Student: The target is a DUF3846 domain-containing protein, with this sequence: MKAIRKLIRADGAETELHGPHALQDVRQMIGADALDTVSLADRVHVMLVDDEGILKNLPVNPAATRLYQDARGVPHQIRGDVVIVPDSDYAREA

The starting minibinder is: GMYEDDRDIILDFPLPSLAEARAFRAQARRFVRRRLGPRSRGVAVYLARRPPADRSAGASGYPYYVRVSIALPEDPDGRYAMRRAAREILRLQ

This is the structural model for those sequences.
Amino acid sequence: MKAIRKLIRADGAETELHGPHALQDVRQMIGADALDTVSLADRVHVMLVDDEGILKNLPVNPAATRLYQDARGVPHQIRGDVVIVPDSDYAREA
Amino acid sequence: GMYEDDRDIILDFPLPSLAEARAFRAQARRFVRRRLGPRSRGVAVYLARRPPADRSAGASGYPYYVRVSIALPEDPDGRYAMRRAAREILRLQ
Repeated sequence: MKAIRKLIRADGAETELHGPHALQDVRQMIGADALDTVSLADRVHVMLVDDEGILKNLPVNPAATRLYQDARGVPHQIRGDVVIVPDSDYAREA
Repeated sequence: GMYEDDRDIILDFPLPSLAEARAFRAQARRFVRRRLGPRSRGVAVYLARRPPADRSAGASGYPYYVRVSIALPEDPDGRYAMRRAAREILRLQ
């Protein structure tokens, strides 16, 4: 599976990201105070979302919602911008 | 309150303040992960604000709620496990 790092905005725009980013940088990219991490269906990537996007009434992110539904199957919409990175970016505690 | 149909269980927990709602969300997530292990993937726990139109006479009137959204699996053992977990989650409040 090809490693992907990208920002998907709620309006559908996608931006390639270069290099691993610290979680604090991801929070700043999407304006999140708290992140939720969603393991994607490919078992290679995670999607980082604003954990309070619904509270903030952020716009629905259709692409992120589809990725969430494919992975989890729960009737839940993802709101706001999201970041997709390999899960390995955050697994380096040894 | 609780709503259930063939595919989902939805639990709503009205909370009077944002601080209490955030605390309950954290508590519910910890319980779900501990109780369900891998089945927790079929559960979303999230915080929302109730719109003014939904604050009807039948509701608590509280401005926040935590929603626990459960996808019921097709297998009977999984469905039983999720229904039992839902009743236990209701007791957290």

Tutor: Every structure and outcome here comes from a computational prediction, and nothing is measured in a lab.

Student: The first trial changes binder arginine 29 to phenylalanine and alanine 44 to glutamine. Arg29, in the first helix, forms a salt bridge with target Asp51, and Ala44, in the third strand, rests against target His76. What happens?

Tutor: Predicted binding is weaker than for the starting design, which remains our reference, the best so far. Gln44 keeps the His76 contact and hydrogen-bonds to target Tyr68, but Phe29 finds no lasting partner. Binder Asp8, Arg25 and Arg41 also lose contacts. The missing salt bridges may outweigh what glutamine adds.

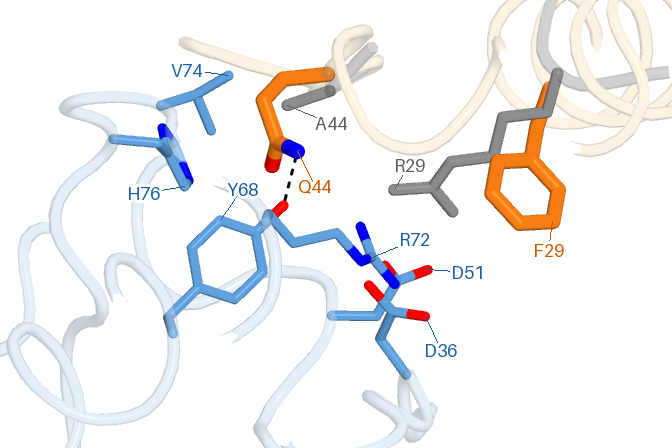
Alanine 44 to glutamine and arginine 29 to phenylalanine near target Asp51, Tyr68 and His76, with old side chains gray, new ones orange and target residues blue. These views use one predicted model apiece and draw its polar contacts as dashes; the text counts only contacts that most of the models share.

Student: What about arginine 33 to lysine with alanine 44 to serine? Arg33, in the first helix, has no persistent partner, while Ala44 meets target His76.

Tutor: The pair is predicted to be very damaging. The binder cannot be placed reliably, so there are no new contacts to read. Serine may put a hydroxyl where a methyl fits better, though lysine could contribute.

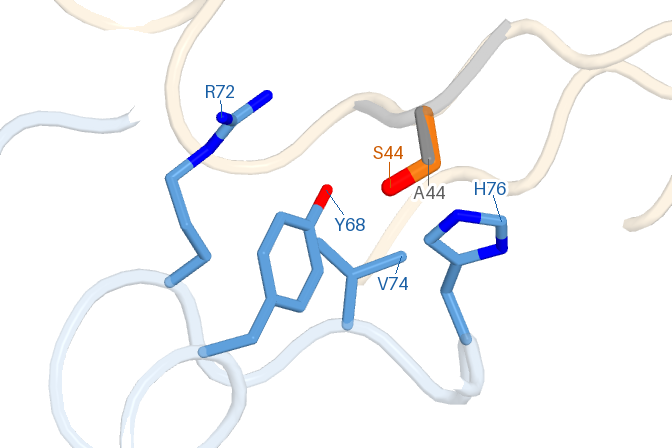
Alanine 44 to serine, overlaid on the reference pose, near target Tyr68 and His76.

Student: Next come alanine 44 to glycine and alanine 71 to serine. These residues touch target His76 and, from the fourth strand, target Val74.

Tutor: Predicted binding is much weaker, and the arrangement of the complex is uncertain. Glycine removes a methyl and loosens the strand, while serine brings polarity to a hydrophobic contact. Either could be responsible.

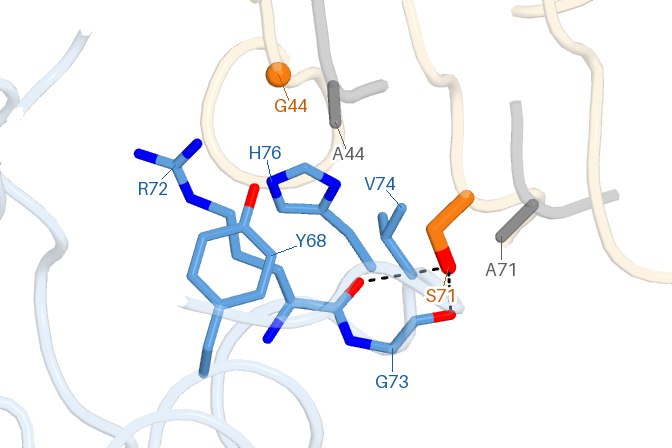
Alanine 71 to serine and alanine 44 to glycine near target Val74 and His76.

Student: And alanine 44 to valine with alanine 48 to methionine? Ala44 lies against target His76, and Ala48, on the same strand, only grazes target Ile54 and Leu55.

Tutor: That is computed to be strongly unfavorable, with no dependable binding mode. Both side chains grow, so crowding is plausible even though both stay hydrophobic.

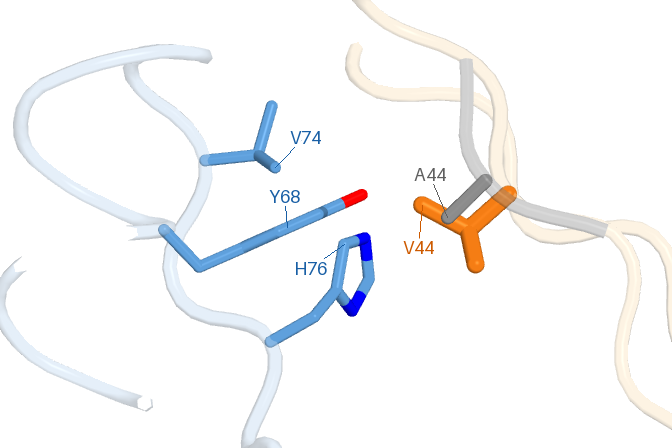
Alanine 44 to valine near target Tyr68, Val74 and His76.

Student: Suppose we change leucine 47 to proline and aspartate 54 to glutamate. Binder Leu47, in the third strand, contacts target Leu55, and binder Asp54 sits in a loop without a regular partner.

Tutor: Predicted binding is weaker, and the docking is unclear. Proline lacks the backbone NH used in strand pairing, so I suspect it more than the mild loop substitution.

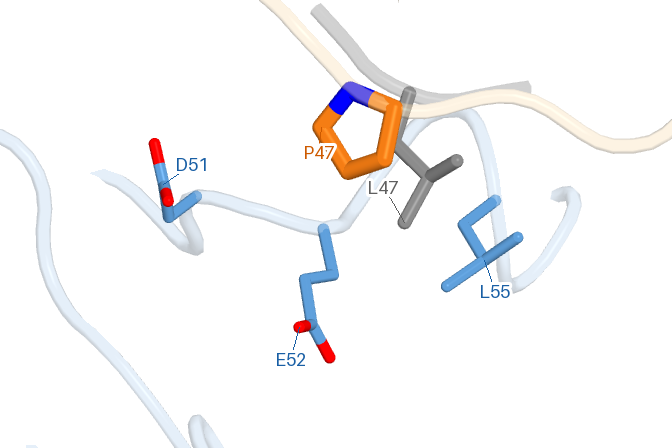
Leucine 47 to proline near target Asp51, Glu52 and Leu55.

Student: How does arginine 22 to asparagine fare with alanine 44 to valine? Arg22, in the first helix, makes a salt bridge with target Glu52, and Ala44 touches target His76.

Tutor: They are predicted to be highly damaging, leaving no trustworthy complex. Asparagine is too short and neutral to replace the salt bridge. Valine also appears in an earlier large loss, so the cost cannot be assigned to position 22 alone.

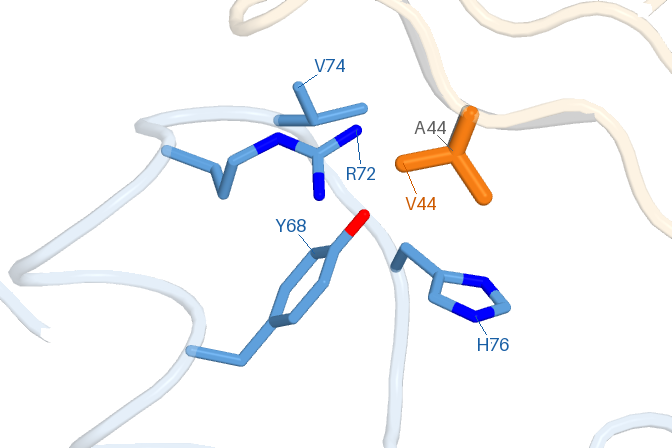
Alanine 44 to valine, overlaid on the reference pose, near target Val74 and His76.

Student: Now leucine 47 to proline comes with tyrosine 80 to arginine. Leu47 meets target Leu55, while Tyr80, in the third helix, makes no consistent target contact.

Tutor: This is computed to be unfavorable, and the binder's position is unresolved. Two different companions give a similar loss, which points toward Pro47 without isolating it.

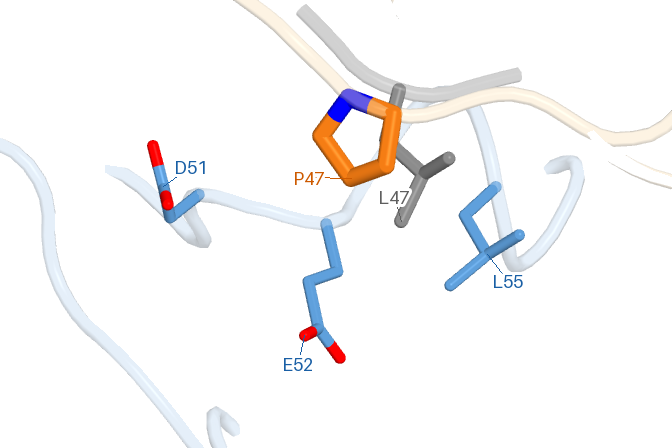
Leucine 47 to proline beside target Asp51, Glu52 and Leu55.

Student: What of alanine 44 to glutamate and alanine 48 to glutamate, where the alanines touch target His76 and skim target Ile54 and Leu55, respectively?

Tutor: Predicted binding weakens, with no clear docked structure. Carboxylates are costly to shield from water, and the target's acidic Asp51 and Glu52 might also repel them.

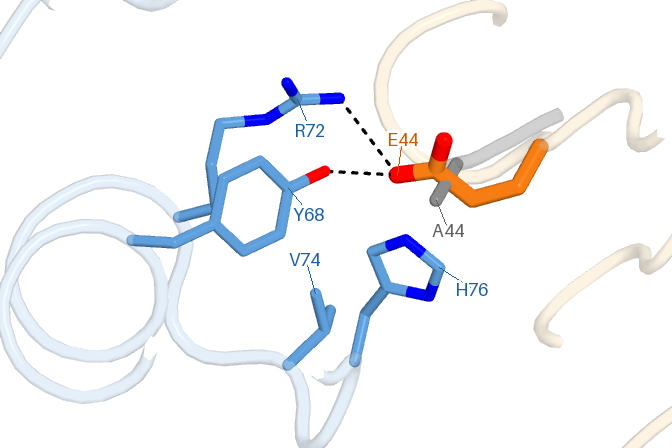
Alanine 44 to glutamate near target Tyr68, Arg72 and His76.

Student: Take tyrosine 46 to leucine and alanine 71 to arginine. Tyr46, in the third strand, lies against target Ile54 and His76, and Ala71 against target Val74.

Tutor: The combination is computed to be very unfavorable, and no placement is convincing. Leucine gives up a broad aromatic face, while arginine puts a long, charged chain where a methyl sat. Both could spoil the fit.

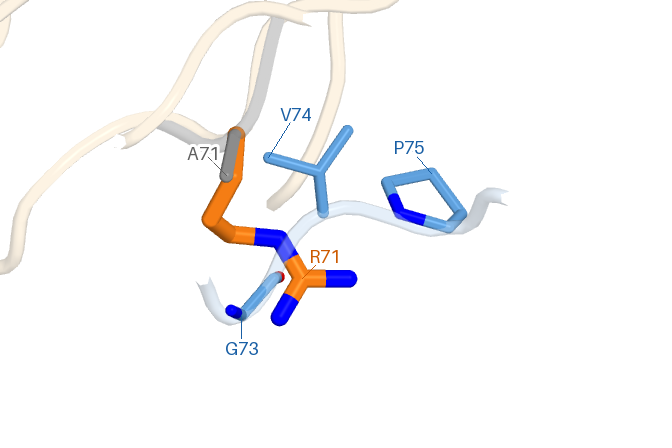
Alanine 71 to arginine, overlaid on the reference pose, near target Gly73, Val74 and Pro75.

Student: And valine 43 to aspartate with alanine 71 to aspartate? Val43, in the third strand, hydrogen-bonds through its backbone to target Arg72, and Ala71 contacts target Val74.

Tutor: Predicted binding is far weaker, without a settled orientation. Aspartate might seem to suit an arginine, but a backbone bond needs no side-chain charge. Aspartate is also a poor strand former and a poor neighbor for valine, which may explain the loss.

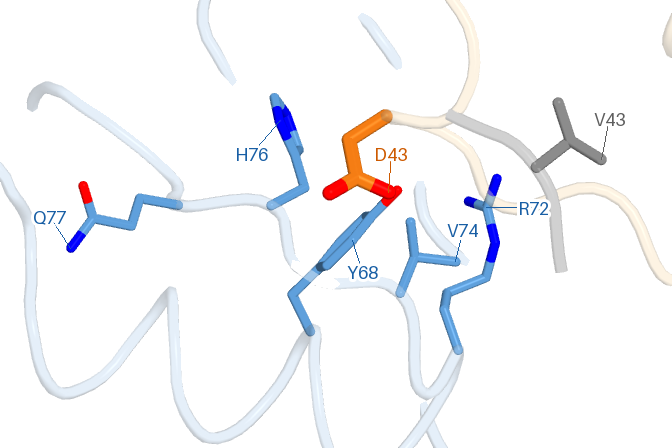
Valine 43 to aspartate, overlaid on the reference pose, near target Tyr68, Arg72 and Val74.

Student: Then there is leucine 18 to lysine with arginine 41 to histidine. Leu18, in the first helix, touches target Leu55. Arg41, in the second, hydrogen-bonds to the backbone of target Ala71 and, through its own backbone, to target Arg72.

Tutor: These are predicted to be severely damaging, and the complex is poorly defined. Lysine brings charge to a hydrophobic contact, and histidine probably lacks arginine's reach.

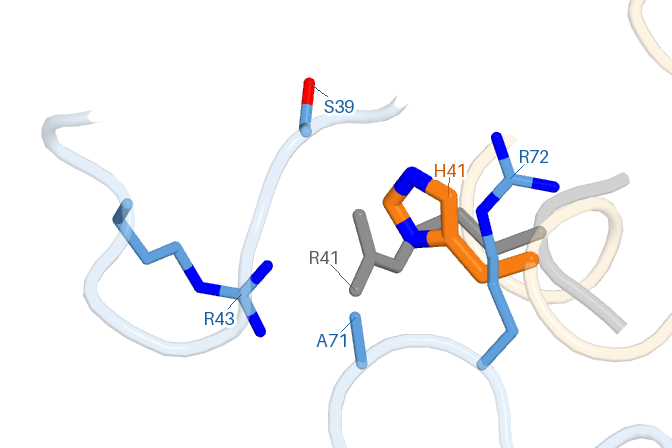
Arginine 41 to histidine near target Arg43, Ala71 and Arg72.

Student: What follows from glycine 42 to tyrosine and tyrosine 46 to phenylalanine? Gly42, in the second helix, brushes target Arg72 and Val74, and Tyr46 meets target Ile54 and His76.

Tutor: Predicted binding is much weaker, with no credible docking. A ring may not fit where glycine sat. Phenylalanine removes only a hydroxyl, but this pair cannot tell us whether that group matters.

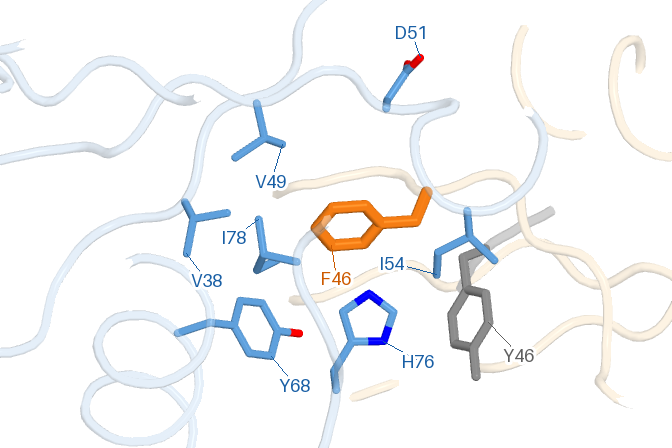
Tyrosine 46 to phenylalanine near target Asp51, Ile54, Tyr68 and His76.

Student: How about arginine 29 to phenylalanine with alanine 48 to serine? Arg29 pairs with target Asp51, and Ala48 is at the fringe of target Ile54 and Leu55.

Tutor: Together they are computed to be strongly unfavorable, and the binding mode is uncertain. Both trials with Phe29 lose ground, consistent with a useful positive charge there, though serine may add its own cost.

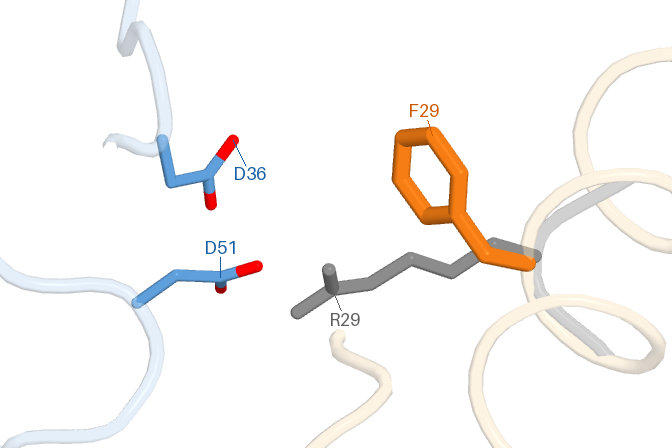
Arginine 29 to phenylalanine, overlaid on the reference pose, near target Asp36 and Asp51.

Student: Consider leucine 18 to isoleucine and arginine 49 to proline. Both residues contact target Leu55, Arg49 from the third strand.

Tutor: Predicted binding is stronger, and this design becomes the reference. Ile18 keeps the Leu55 contact, Pro49 touches both target Ile54 and Leu55, and binder Arg25 gains a hydrogen bond to the backbone of target Asp51. A compact nonpolar ring may suit this patch better than arginine, and late in the strand proline may disturb little pairing. Isoleucine could share the credit.

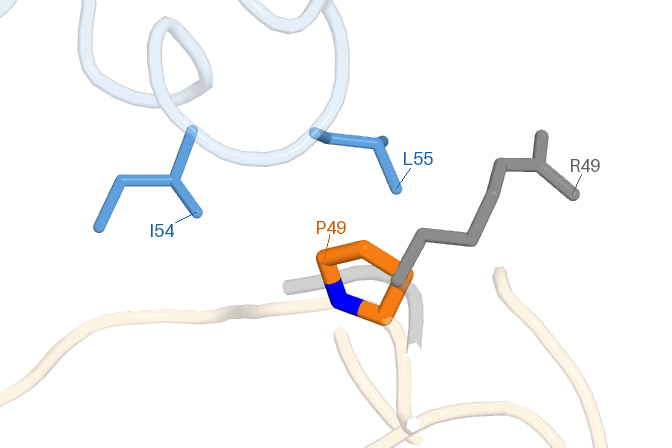
Arginine 49 to proline beside target Ile54 and Leu55.

Student: From there, what about isoleucine 18 to glutamine and arginine 41 to lysine? Ile18 touches target Leu55, and binder Arg41 now sits near the similarly charged target Arg43.

Tutor: The pair is predicted to be very damaging, with no reliable placement. Lysine preserves the charge, while glutamine is polar. As with Lys18, losing a hydrophobic partner for Leu55 is a plausible cause, but position 41 changes in both trials.

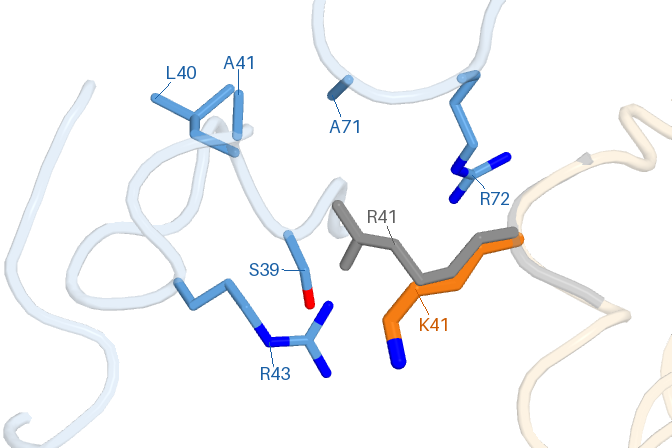
Arginine 41 to lysine, overlaid on the reference pose, near target Arg43, Ala71 and Arg72.

Student: And arginine 22 to asparagine with tyrosine 64 to tryptophan? Arg22 bridges to target Glu52, and Tyr64, in the fourth strand, leans on target Leu55.

Tutor: Predicted binding falls sharply, and the complex is unresolved. Asparagine again removes the charge facing Glu52, and the larger ring might crowd the residues around Leu55.

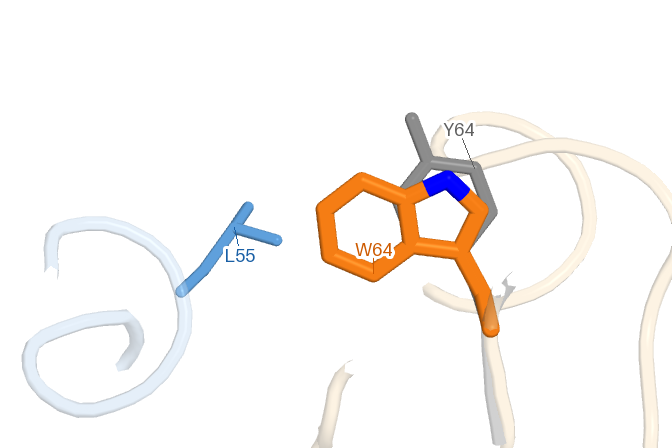
Tyrosine 64 to tryptophan, overlaid on the reference pose, beside target Leu55.

Student: Next are aspartate 8 to tyrosine and serine 69 to glutamate. Asp8, in the second strand, touches target Pro75, while Ser69, in the fourth, only skims target Val74 and Pro75.

Tutor: These are predicted to be highly advantageous, and both join Ile18 and Pro49 in the new reference. Tyr8 covers Val74 and Pro75. Glu69 lies along both, reaches target His76 and hydrogen-bonds to its backbone. Binder Ala44 gains contact with target Tyr68, and binder Ala71 trades target Val74 for Gly73. The larger side chains probably enclose this target loop more fully, though their contributions cannot be separated.

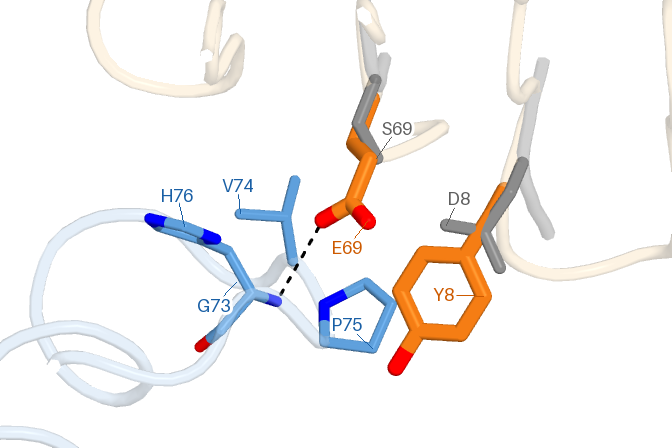
Serine 69 to glutamate and aspartate 8 to tyrosine near target Val74, Pro75 and His76.

Student: How do leucine 47 to proline and tyrosine 80 to arginine behave in this reference? Leu47 still contacts target Leu55, and Tyr80 has no regular target partner.

Tutor: They are again computed to be unfavorable. Pro47 retains the Leu55 contact and Arg80 engages nothing consistently, but binder Arg25 loses its salt bridge and packing with target Glu52 and its hydrogen bond to the backbone of target Asp51. Proline may shift the strand and disturb the neighboring helix.

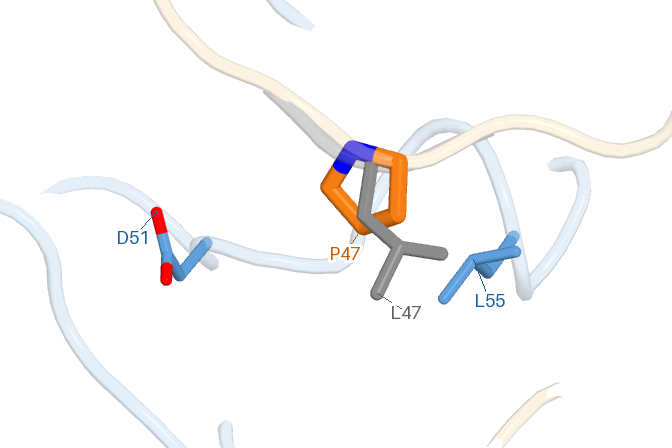
Leucine 47 to proline near target Asp51 and Leu55.

Student: What about aspartate 5 to threonine and proline 16 to alanine? Both sit in binder loops without lasting target contacts.

Tutor: They are predicted to be tolerated, with essentially no change, so the reference stays. Neither new residue engages the target, which probably explains the indifference. Binder Tyr8 loses touch with target Val74 at no evident cost.

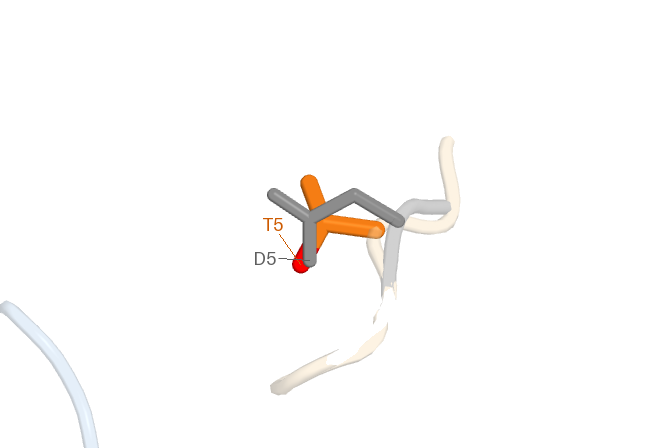
Aspartate 5 to threonine, with no target residue close enough to be drawn.

Student: Which design is best overall?

Tutor: The one carrying Tyr8, Ile18, Pro49 and Glu69. Its predicted binding is much stronger than at the start, and its interface is modelled with confidence. Its sequence is: GMYEDDRYIILDFPLPSIAEARAFRAQARRFVRRRLGPRSRGVAVYLAPRPPADRSAGASGYPYYVRVEIALPEDPDGRYAMRRAAREILRLQ

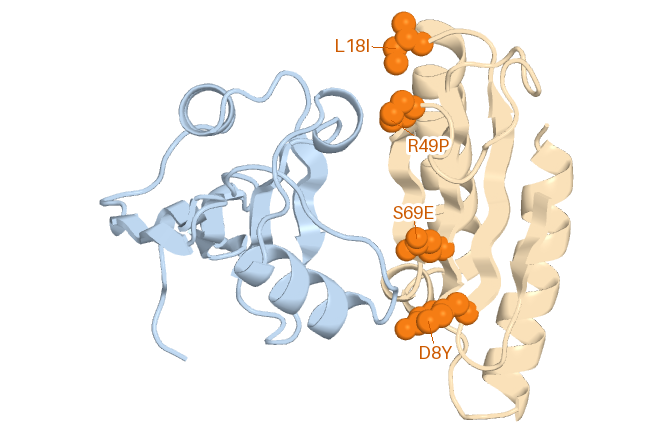
The whole final complex, with the target pale blue, the binder pale orange and side chains that differ from the start as orange spheres.

Student: What does this target want from a binder?

Tutor: The predictions favor covering three regions. Target Ile54 and Leu55 take nonpolar surfaces, supplied by binder Ile18, Tyr46, Leu47, Pro49 and Tyr64. Target Asp51 and Glu52 take long, positive side chains at binder positions 22, 25 and 29, with Arg29 also reaching target Asp36. The target loop from Val74 to His76 takes an aromatic ring at binder position 8 and a long hydrogen-bonding side chain at 69, while the backbone of binder Val43 holds target Arg72.

They also favor keeping alanine at binder positions 44, 48 and 71, and avoiding polar residues at 18, proline at 47, aspartate at 43 and loss of the positive charges at 22 and 29. Since every substitution comes paired with another, each single-position preference remains an inference.